# Learning from substitutions in a minibinder against a Pseudoxanthomonas diphosphokinase

The target is 2-amino-4-hydroxy-6-hydroxymethyldihydropteridine diphosphokinase from Pseudoxanthomonas, shown here as a sequence that may be one domain of it.

Target sequence: MSTETYRYILLLGSASSPVAEAGESRREQQLRRARDLLKQRGKVLARSGVVHADSVVPGDGDRYVNQALLFASSLPREAFGAWLKTLEQRLGRGEGEGACAIDIDLVGECDAQGRMLWENAGKLEHALFRELVGRVVRR

Starting design, a minibinder of 80 residues: KFNFNLKSLKNPSKDIINLIEVMIEALEVFGADGKGPLSKEEKKILKEIFKILLKASKKLKNEKERKDFAAFVKAFYKAL

The two are predicted to dock like this:
């Protein structure tokens, strides 16, 4: 009955101001932490490379890193989404003043053949995000 | 402290186990700062998480599981 494995598509994002990059890249460190926490309840089946970008929002001076994941989980969609909110809280708990934000967006789901079952079109309006998702679904 | 007694459920479904585990993890994450009361923002996020889980629990096929999970969520809301 509930032995199914769901194949979710995630878009990870981390942002901070340029001056918060002292030492190791905190943005890439946050992506790594997110992937490590995700593995507690599933498996990363595929991941895109990490892409560095300026904000798509005019006037926003923050620097961004993004990565898409194809992720296997036994949690149904609603429980999985609630769990992602818990992970975002955990990842934000260690941040002091810096604006090294982390987002783990559930942007869709595909079947075993890589066909999209549904997608959150609002989260995929920008070509960069759609390109990253394509890299993990079609491979 | 907020332990759902799985032993009281006869052959619990994987679906209710998933809901309970996510709920317990959320309580642990927010309780890690338990030296003081939750901030207004933390309470808002936790309430949103439980609202989602409660909605998901309505899809459980077992009536006892639905009722037990809802009672657990309501008991926690009394503590907020």
């Amino acid at each position: 009955m509930s032995t199914e494995t769901y194949r979710y598509i995630l878009l990870l994002g981390s942002a901070s101001s340029p001056v918060a990059e002292a030492g190791e890249s905190r943005r890439e460190q946050q992506l790594r932490r997110a992937r490590d926490l995700l593995k507690q309840r599933g498996k990363v089946l595929a991941r895109s490379g990490v892409v560095h970008a300026d904000s798509v929002v005019p006037g926003d001076g923050d620097r961004y890193v993004n990565q898409a994941l194809l992720f296997a989980s036994s949690l149904p969609r609603e429980a999985f989404g609630a769990w992602l909110k818990t992970l975002e809280q955990r990842l934000g708990r260690g941040e002091g003043e810096g604006a090294c934000a982390i987002d783990i967006d559930l942007v869709g789901e595909c079947d075993a053949q890589g066909r999209m079952l549904w997608e959150n079109a609002g989260k995929l309006e920008h070509a960069l995000f759609r390109e990253l998702v394509g890299r993990v679904v079609r491979r | 402290k907020f332990n759902f007694n799985l032993k009281s459920l006869k052959n619990p479904s994987k679906d209710i186990i998933n809901l309970i585990e996510v709920m317990i993890e959320a309580l642990e994450v927010f309780g890690a700062d338990g030296k003081g009361p939750l901030s207004k923002e933390e309470k808002k996020i936790l309430k949103e998480i439980f609202k989602i889980l409660l909605k998901a629990s309505k899809k459980l096929k077992n009536e006892k599981e639905r009722k037990d999970f809802a009672a657990f969520v309501k008991a926690f809301y009394k503590a907020l």

Every structure and every binding outcome below is computed, and none has been measured.

## Binder positions facing Gln89 and Lys85 of the target

Binder residue Ile45 sits in helix 2, where it makes only slight contact with the target's Gln89. The first mutant carries p.Ile45Thr, which swaps a greasy side chain for a smaller one bearing a hydroxyl. Does the interface notice?

Result: hardly. The mutant is about as good a predicted binder as the starting design, which remains the working design. Thr45 has no lasting contact with the target, and binder Val29 no longer packs against target Thr86. Ile45 had little contact to lose, which probably explains the small effect.

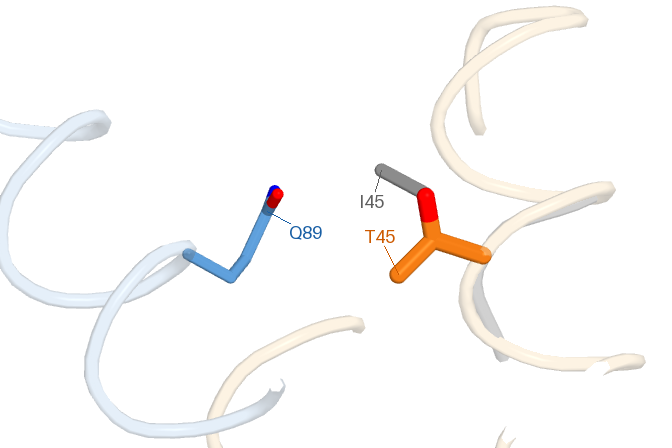
Close-up of p.Ile45Thr with target residue Gln89; the old side chain is gray, the new one orange and the target blue. Here and below, any dashes link polar atoms that lie close in one sampled model; the text counts only contacts that most of the models share.

Two residues of helix 1 change together in the next mutant: p.Asp15Gln and p.Phe30Leu. In the working design, Asp15 hydrogen-bonds to the target's Ser2, and Phe30 lies against Gln89. What happens when the acid becomes a neutral amide and the aromatic ring becomes a branched chain?

Result: this double mutant is a poorer predicted binder, so neither substitution is kept. Gln15 loses the contact with Ser2, and nearby Lys14 leaves Ser2 as well. Leu30 still packs on Gln89, now joined by Ile45. The loss may come from the missing polar contact, the missing ring or both; the pair cannot be separated.

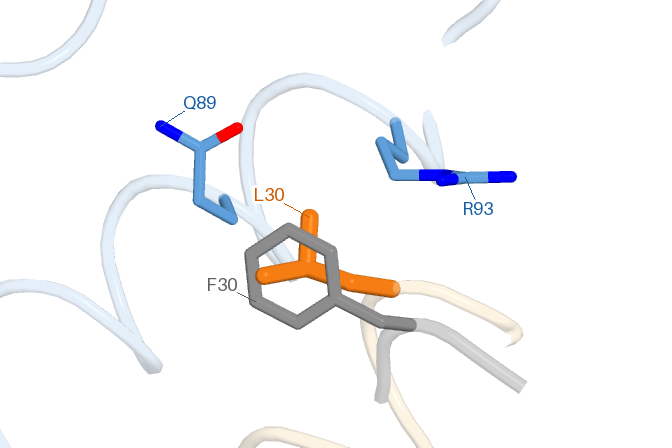
Close-up of p.Phe30Leu with target residues Gln89 and Arg93.

Ile49, in helix 2 of the binder, packs against the target's Lys85. With p.Ile49Val the side chain stays hydrophobic but becomes one carbon shorter. Is that carbon worth anything?

Result: apparently so, since the mutant is a poorer predicted binder and the working design stands. Val49 still touches Lys85, but Lys14 loses its packing on Ser2, and Val29 its packing on Thr86. A likely reason is that the smaller side chain covers less of the target.

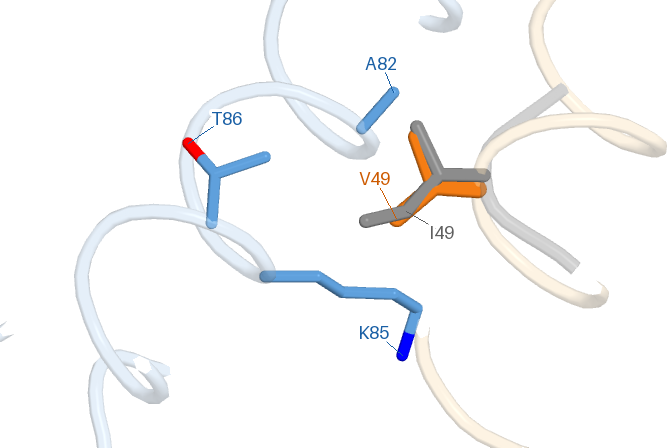
Close-up of p.Ile49Val with target residues Ala82, Lys85 and Thr86.

Position 30 returns, this time alone. The substitution p.Phe30Tyr keeps the aromatic ring that lies on Gln89 and adds a hydroxyl. Would an extra polar group help here?

Result: the mutant is a far poorer predicted binder, and Phe30 stays. Yet Tyr30 appears well connected: its side chain hydrogen-bonds to the backbone of target Lys85, and it packs on Thr86 and Gln89. Elsewhere, Asn18 gains a hydrogen bond to Ser74, while Lys14, Val29 and Glu48 each lose a packing contact. These modest losses do not account for so large a drop. It remains possible that the added polar group is costly in a place that suits a plain ring.

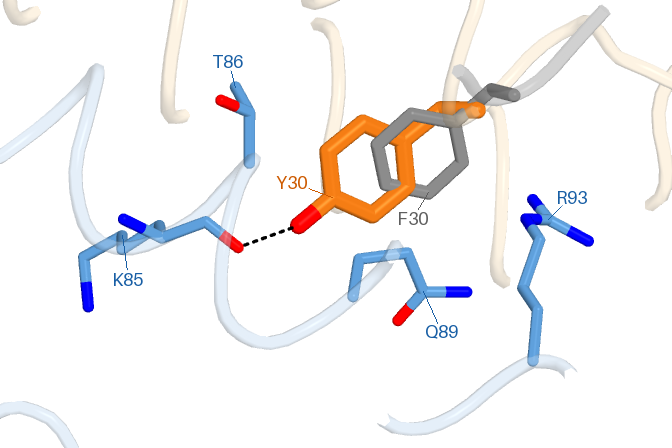
Close-up of p.Phe30Tyr with target residues Lys85, Thr86, Gln89 and Arg93.

## The inner face of helix 1

Glu25 of the binder forms salt bridges with two target arginines, Arg41 and Arg90, and a hydrogen bond with Trp83. The substitution p.Glu25Leu puts a hydrophobic side chain of similar size there. Can greasy contact stand in for charge?

Result: not according to the model. The mutant is a far poorer predicted binder, and the prediction no longer places it on the target with confidence, so its contacts cannot be read. The probable cause is that leucine has no charge to offer two arginines. Glu25 is retained.

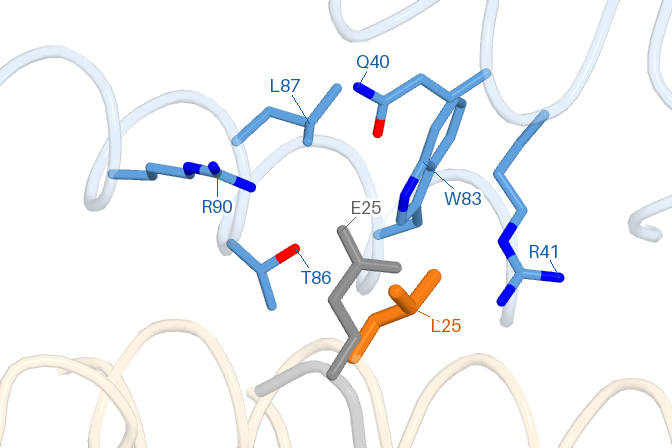
Close-up of p.Glu25Leu with target residues Gln40, Arg41, Trp83, Thr86, Leu87 and Arg90.

Another double mutant combines p.Asp15Asn with p.Val29Gln, both in helix 1. Asp15 hydrogen-bonds to Ser2. Val29 packs on Thr86, Gln89 and Arg90, and its backbone hydrogen-bonds to Arg93. How does the design respond when one residue loses its charge and the other turns polar?

Result: it becomes a far poorer predicted binder, again without a reliable placement on the target, and both substitutions are dropped. A polar side chain in Val29's packing spot is a plausible culprit, but the two changes arrive together and neither can be blamed on its own.

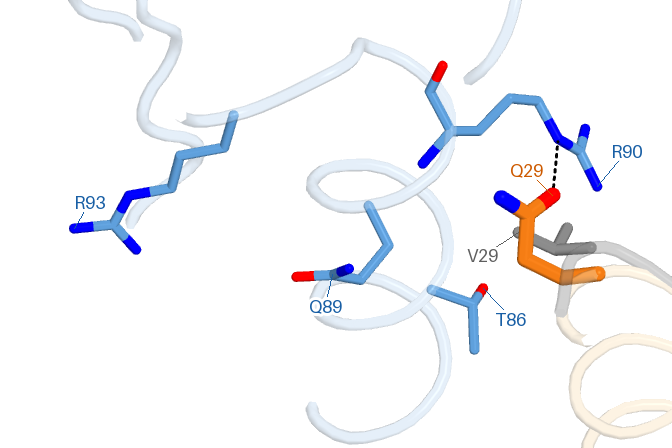
Close-up of p.Val29Gln with target residues Thr86, Gln89, Arg90 and Arg93.

Glu21, one turn before Glu25 in the same helix, makes a salt bridge with the target's Arg41. What does p.Glu21Pro do to that part of the binder?

Result: the mutant is a far poorer predicted binder, and once more the model gives no trustworthy arrangement of the complex. Proline fits badly within a helix and carries no charge, so the helix and the salt bridge may both suffer. The working design is unchanged.

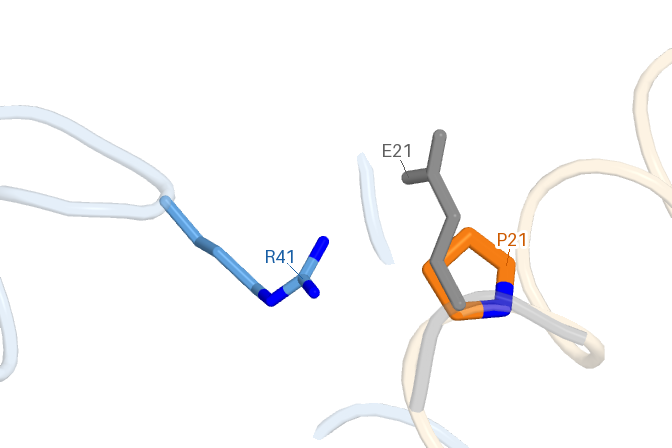
Close-up of p.Glu21Pro with target residue Arg41.

Near the start of helix 1, Lys14 packs against Ser2 of the target. The substitution p.Lys14Met removes the positive charge but keeps a long, flexible side chain. Does the charge matter?

Result: little changes, and the mutant is roughly an equal as a predicted binder. Met14 makes only fleeting contact with Ser2, and Val29 loses its packing on Thr86. The lysine was making no salt bridge, which may be why its charge is not missed. Lys14 stays in the working design.

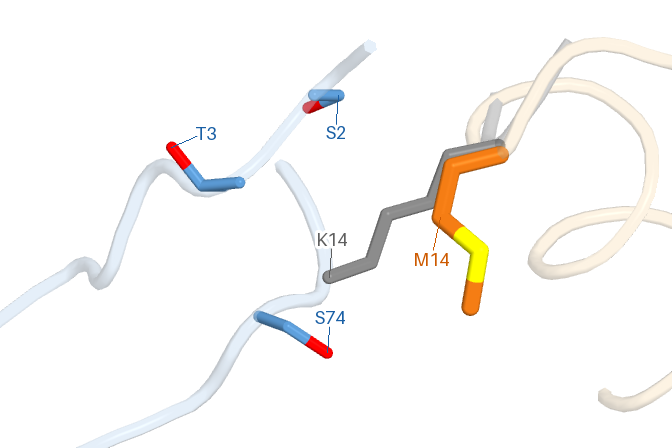
Close-up of p.Lys14Met with target residues Ser2, Thr3 and Ser74.

## The end of helix 1 and the loop beyond it

Two small residues grow in the next mutant. Ala26, in helix 1, only grazes the target's Thr86, and Gly34, in the loop that follows, has no lasting contact. The substitutions are p.Ala26Val and p.Gly34Lys, and the lysine arrives in a neighborhood that includes target Arg93. Is filling these positions worthwhile?

Result: the double mutant is a better predicted binder and becomes the working design, so Val26 and Lys34 are carried forward. Val26 now packs on Thr86. Lys34 packs along Arg93 despite their like charges, and binder Asp33 gains a salt bridge with Arg90. Val22 gives up its contact with Ala82. Added surface contact probably helps, though the share owed to each substitution is unknown.

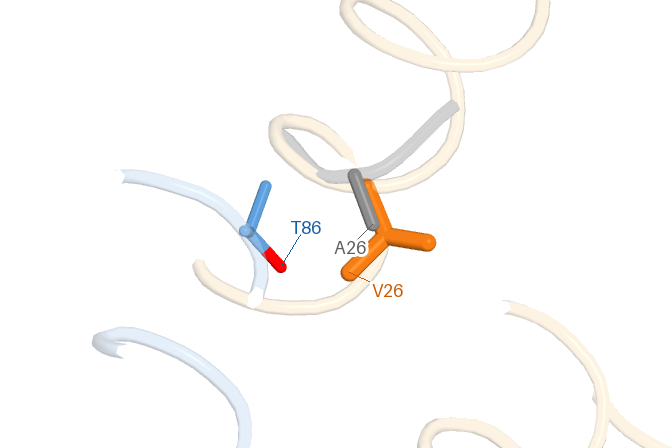
Close-up of p.Ala26Val with target residue Thr86.

Val29 now comes up by itself. In the working design it packs on Thr86, Gln89 and Arg90, with its backbone hydrogen-bonded to Arg93. With p.Val29Leu it remains hydrophobic and gains one carbon. Is bigger better here too?

Result: no; the mutant is a far poorer predicted binder, and Val29 is kept. Leu29 holds every one of the old contacts and adds packing on Arg93, while Ala56 gains contact with Glu78. The one listed loss is the salt bridge between Asp33 and Arg90, which seems too little to explain the size of the drop. The spot may simply be too tight for a larger side chain, but the contacts do not show this.

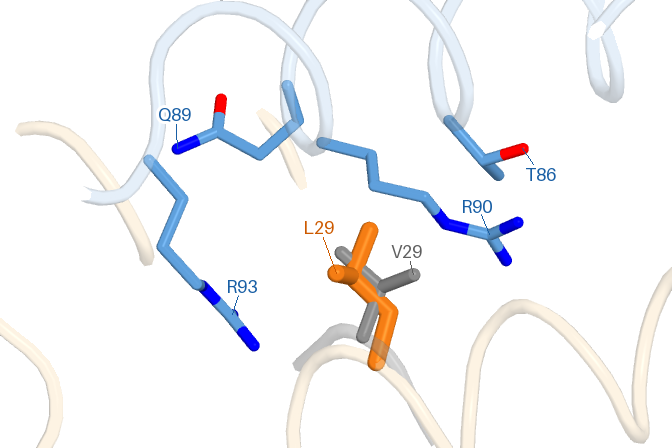
Close-up of p.Val29Leu with target residues Thr86, Gln89, Arg90 and Arg93.

## Helix 2 against Glu78, Ala82 and Lys85

Binder Ile52 packs on the target's Glu78, Ala82 and Lys85. The substitution p.Ile52Leu keeps the same number of carbons and moves only the branch point. Can so small a change register?

Result: it does. The mutant is a better predicted binder, and Leu52 joins the working design. Leu52 touches the same three target residues, and nearby Ala56 now packs on Ala79. A better fit of the leucine's shape is a reasonable guess, although the contacts reveal little beyond the one gained by Ala56.

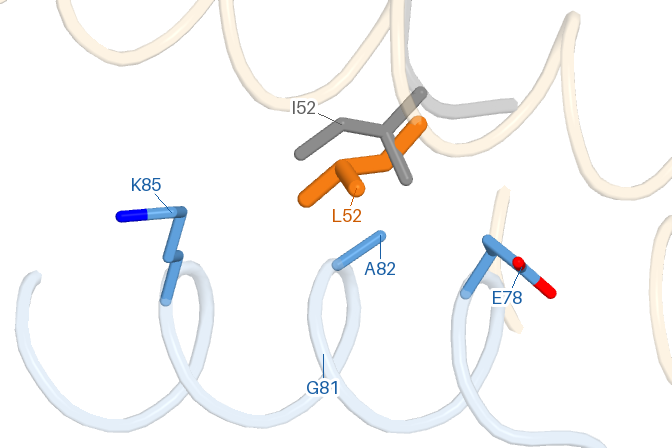
Close-up of p.Ile52Leu with target residues Glu78, Gly81, Ala82 and Lys85.

One turn earlier in the helix, Glu48 forms a salt bridge with target Lys85. The substitution p.Glu48Lys reverses its charge. How much does the interface depend on this pair?

Result: not much, it seems, as the mutant is about level with the working design as a predicted binder. Lys48 makes no steady contact, so the salt bridge is gone. Perhaps the new lysine avoids repulsion by staying clear of Lys85. The working design keeps Glu48.

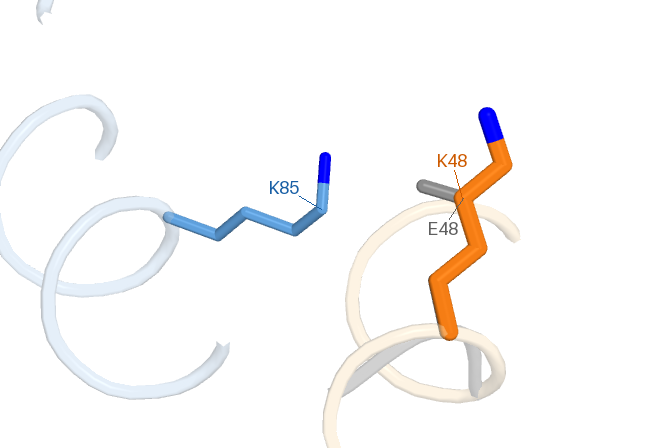
Close-up of p.Glu48Lys with target residue Lys85.

Position 52 is revisited with p.Leu52Met, which exchanges the leucine now packed on Glu78, Ala82 and Lys85 for a longer, unbranched hydrophobic side chain. Does flexibility add anything?

Result: neither gain nor loss of note; the two are near equals as predicted binders, and Leu52 remains. Met52 keeps Ala82 and Lys85 but trades Glu78 for Gly81, while Ala56 picks up Glu78. Methionine is similarly hydrophobic, which likely lets it substitute well.

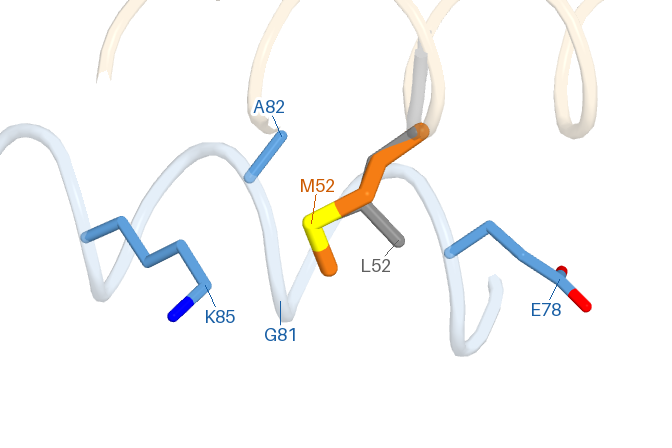
Close-up of p.Leu52Met with target residues Glu78, Gly81, Ala82 and Lys85.

## Glu25 and its surroundings

The next mutant pairs p.Leu19Ile with p.Glu25Gln, both in helix 1. Leu19 has slight contact with target Ala79. Glu25 still bridges Arg41 and Arg90 and hydrogen-bonds to Trp83. Is a neutral side chain of almost the same shape enough at position 25?

Result: the pair makes a poorer predicted binder and is not adopted. Gln25 keeps the hydrogen bond to Trp83 but loses both salt bridges, and Ile19 loses its slight contact. Asn18, Glu21 and Glu28 also each lose a polar contact, while Val22 regains Ala82. The missing charge is the likeliest reason, but Leu19 changes as well.

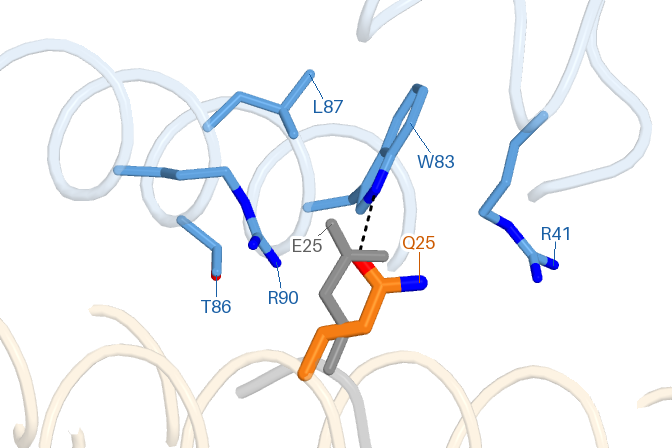
Close-up of p.Glu25Gln with target residues Arg41, Trp83, Thr86, Leu87 and Arg90.

What if position 25 keeps its charge on a shorter side chain? That is p.Glu25Asp, and it comes with p.Glu42Pro, which replaces a helix 2 residue that forms a salt bridge with the target's Arg93.

Result: this double mutant, too, is a poorer predicted binder, and both glutamates stay. Asp25 retains all of Glu25's contacts. Pro42 has none, and Lys34 and Val29 also lose packing, on Arg93 and Thr86 respectively. The lost charge at position 42 may therefore weigh more, but the pairing leaves this unsettled.

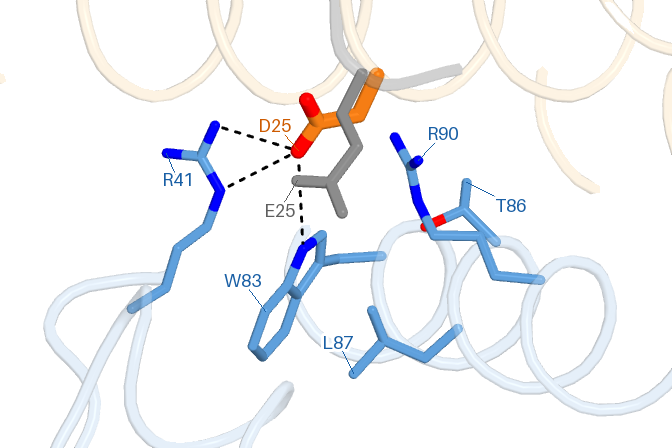
Close-up of p.Glu25Asp with target residues Arg41, Trp83, Thr86, Leu87 and Arg90.

Ser13 lies in the loop before helix 1 and has no steady contact with the target. Does p.Ser13Thr, which adds a single methyl group, make itself felt?

Result: scarcely; the mutant and the working design are on a par as predicted binders, and Ser13 is kept. Thr13 makes no steady contact either, in keeping with the flat outcome.

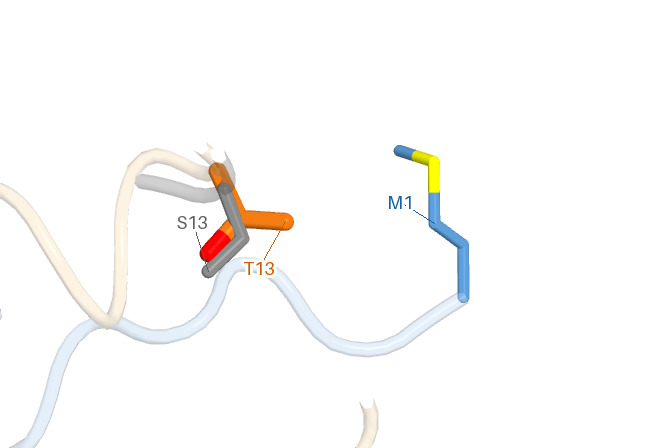
Close-up of p.Ser13Thr with target residue Met1.

The overall best is therefore the working design with p.Ala26Val, p.Gly34Lys and p.Ile52Leu, a far better predicted binder than the starting design.

Final design: KFNFNLKSLKNPSKDIINLIEVMIEVLEVFGADKKGPLSKEEKKILKEIFKLLLKASKKLKNEKERKDFAAFVKAFYKAL

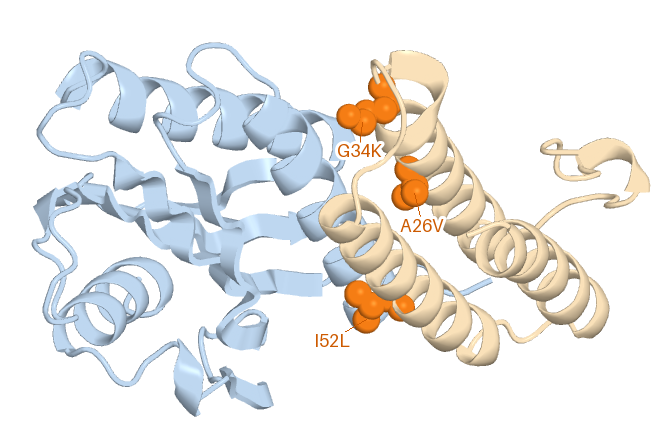
The whole final complex, with the target in pale blue, the binder in pale orange and the side chains that differ from the start as orange spheres.

## What this target wants from a binder

The predictions favor two helices that set acids against the target's arginines and hydrophobic side chains between them. In helix 1, Glu21, Glu25, Glu28 and Asp33 face Arg41 and Arg90. Position 25 favors glutamate: leucine alone is far worse, while glutamine and aspartate are worse only in company with other changes. Proline is best avoided at position 21.

Hydrophobic positions are particular about shape. Position 29 favors valine over leucine, and position 30 favors phenylalanine over tyrosine. At position 49, isoleucine beats valine. Position 52 prefers leucine to isoleucine and accepts methionine. Valine at 26 and lysine at 34 are favored as a pair.

Positions 13, 14, 45 and 48 tolerate the changes tried, even where a salt bridge disappears. Asn18, Val22, Leu53 and Lys59 also touch the target, but their own side chains are never varied, so their importance stays open. Contacts are an incomplete guide: tyrosine at 30 and leucine at 29 both look well packed, yet both are predicted to bind far less well.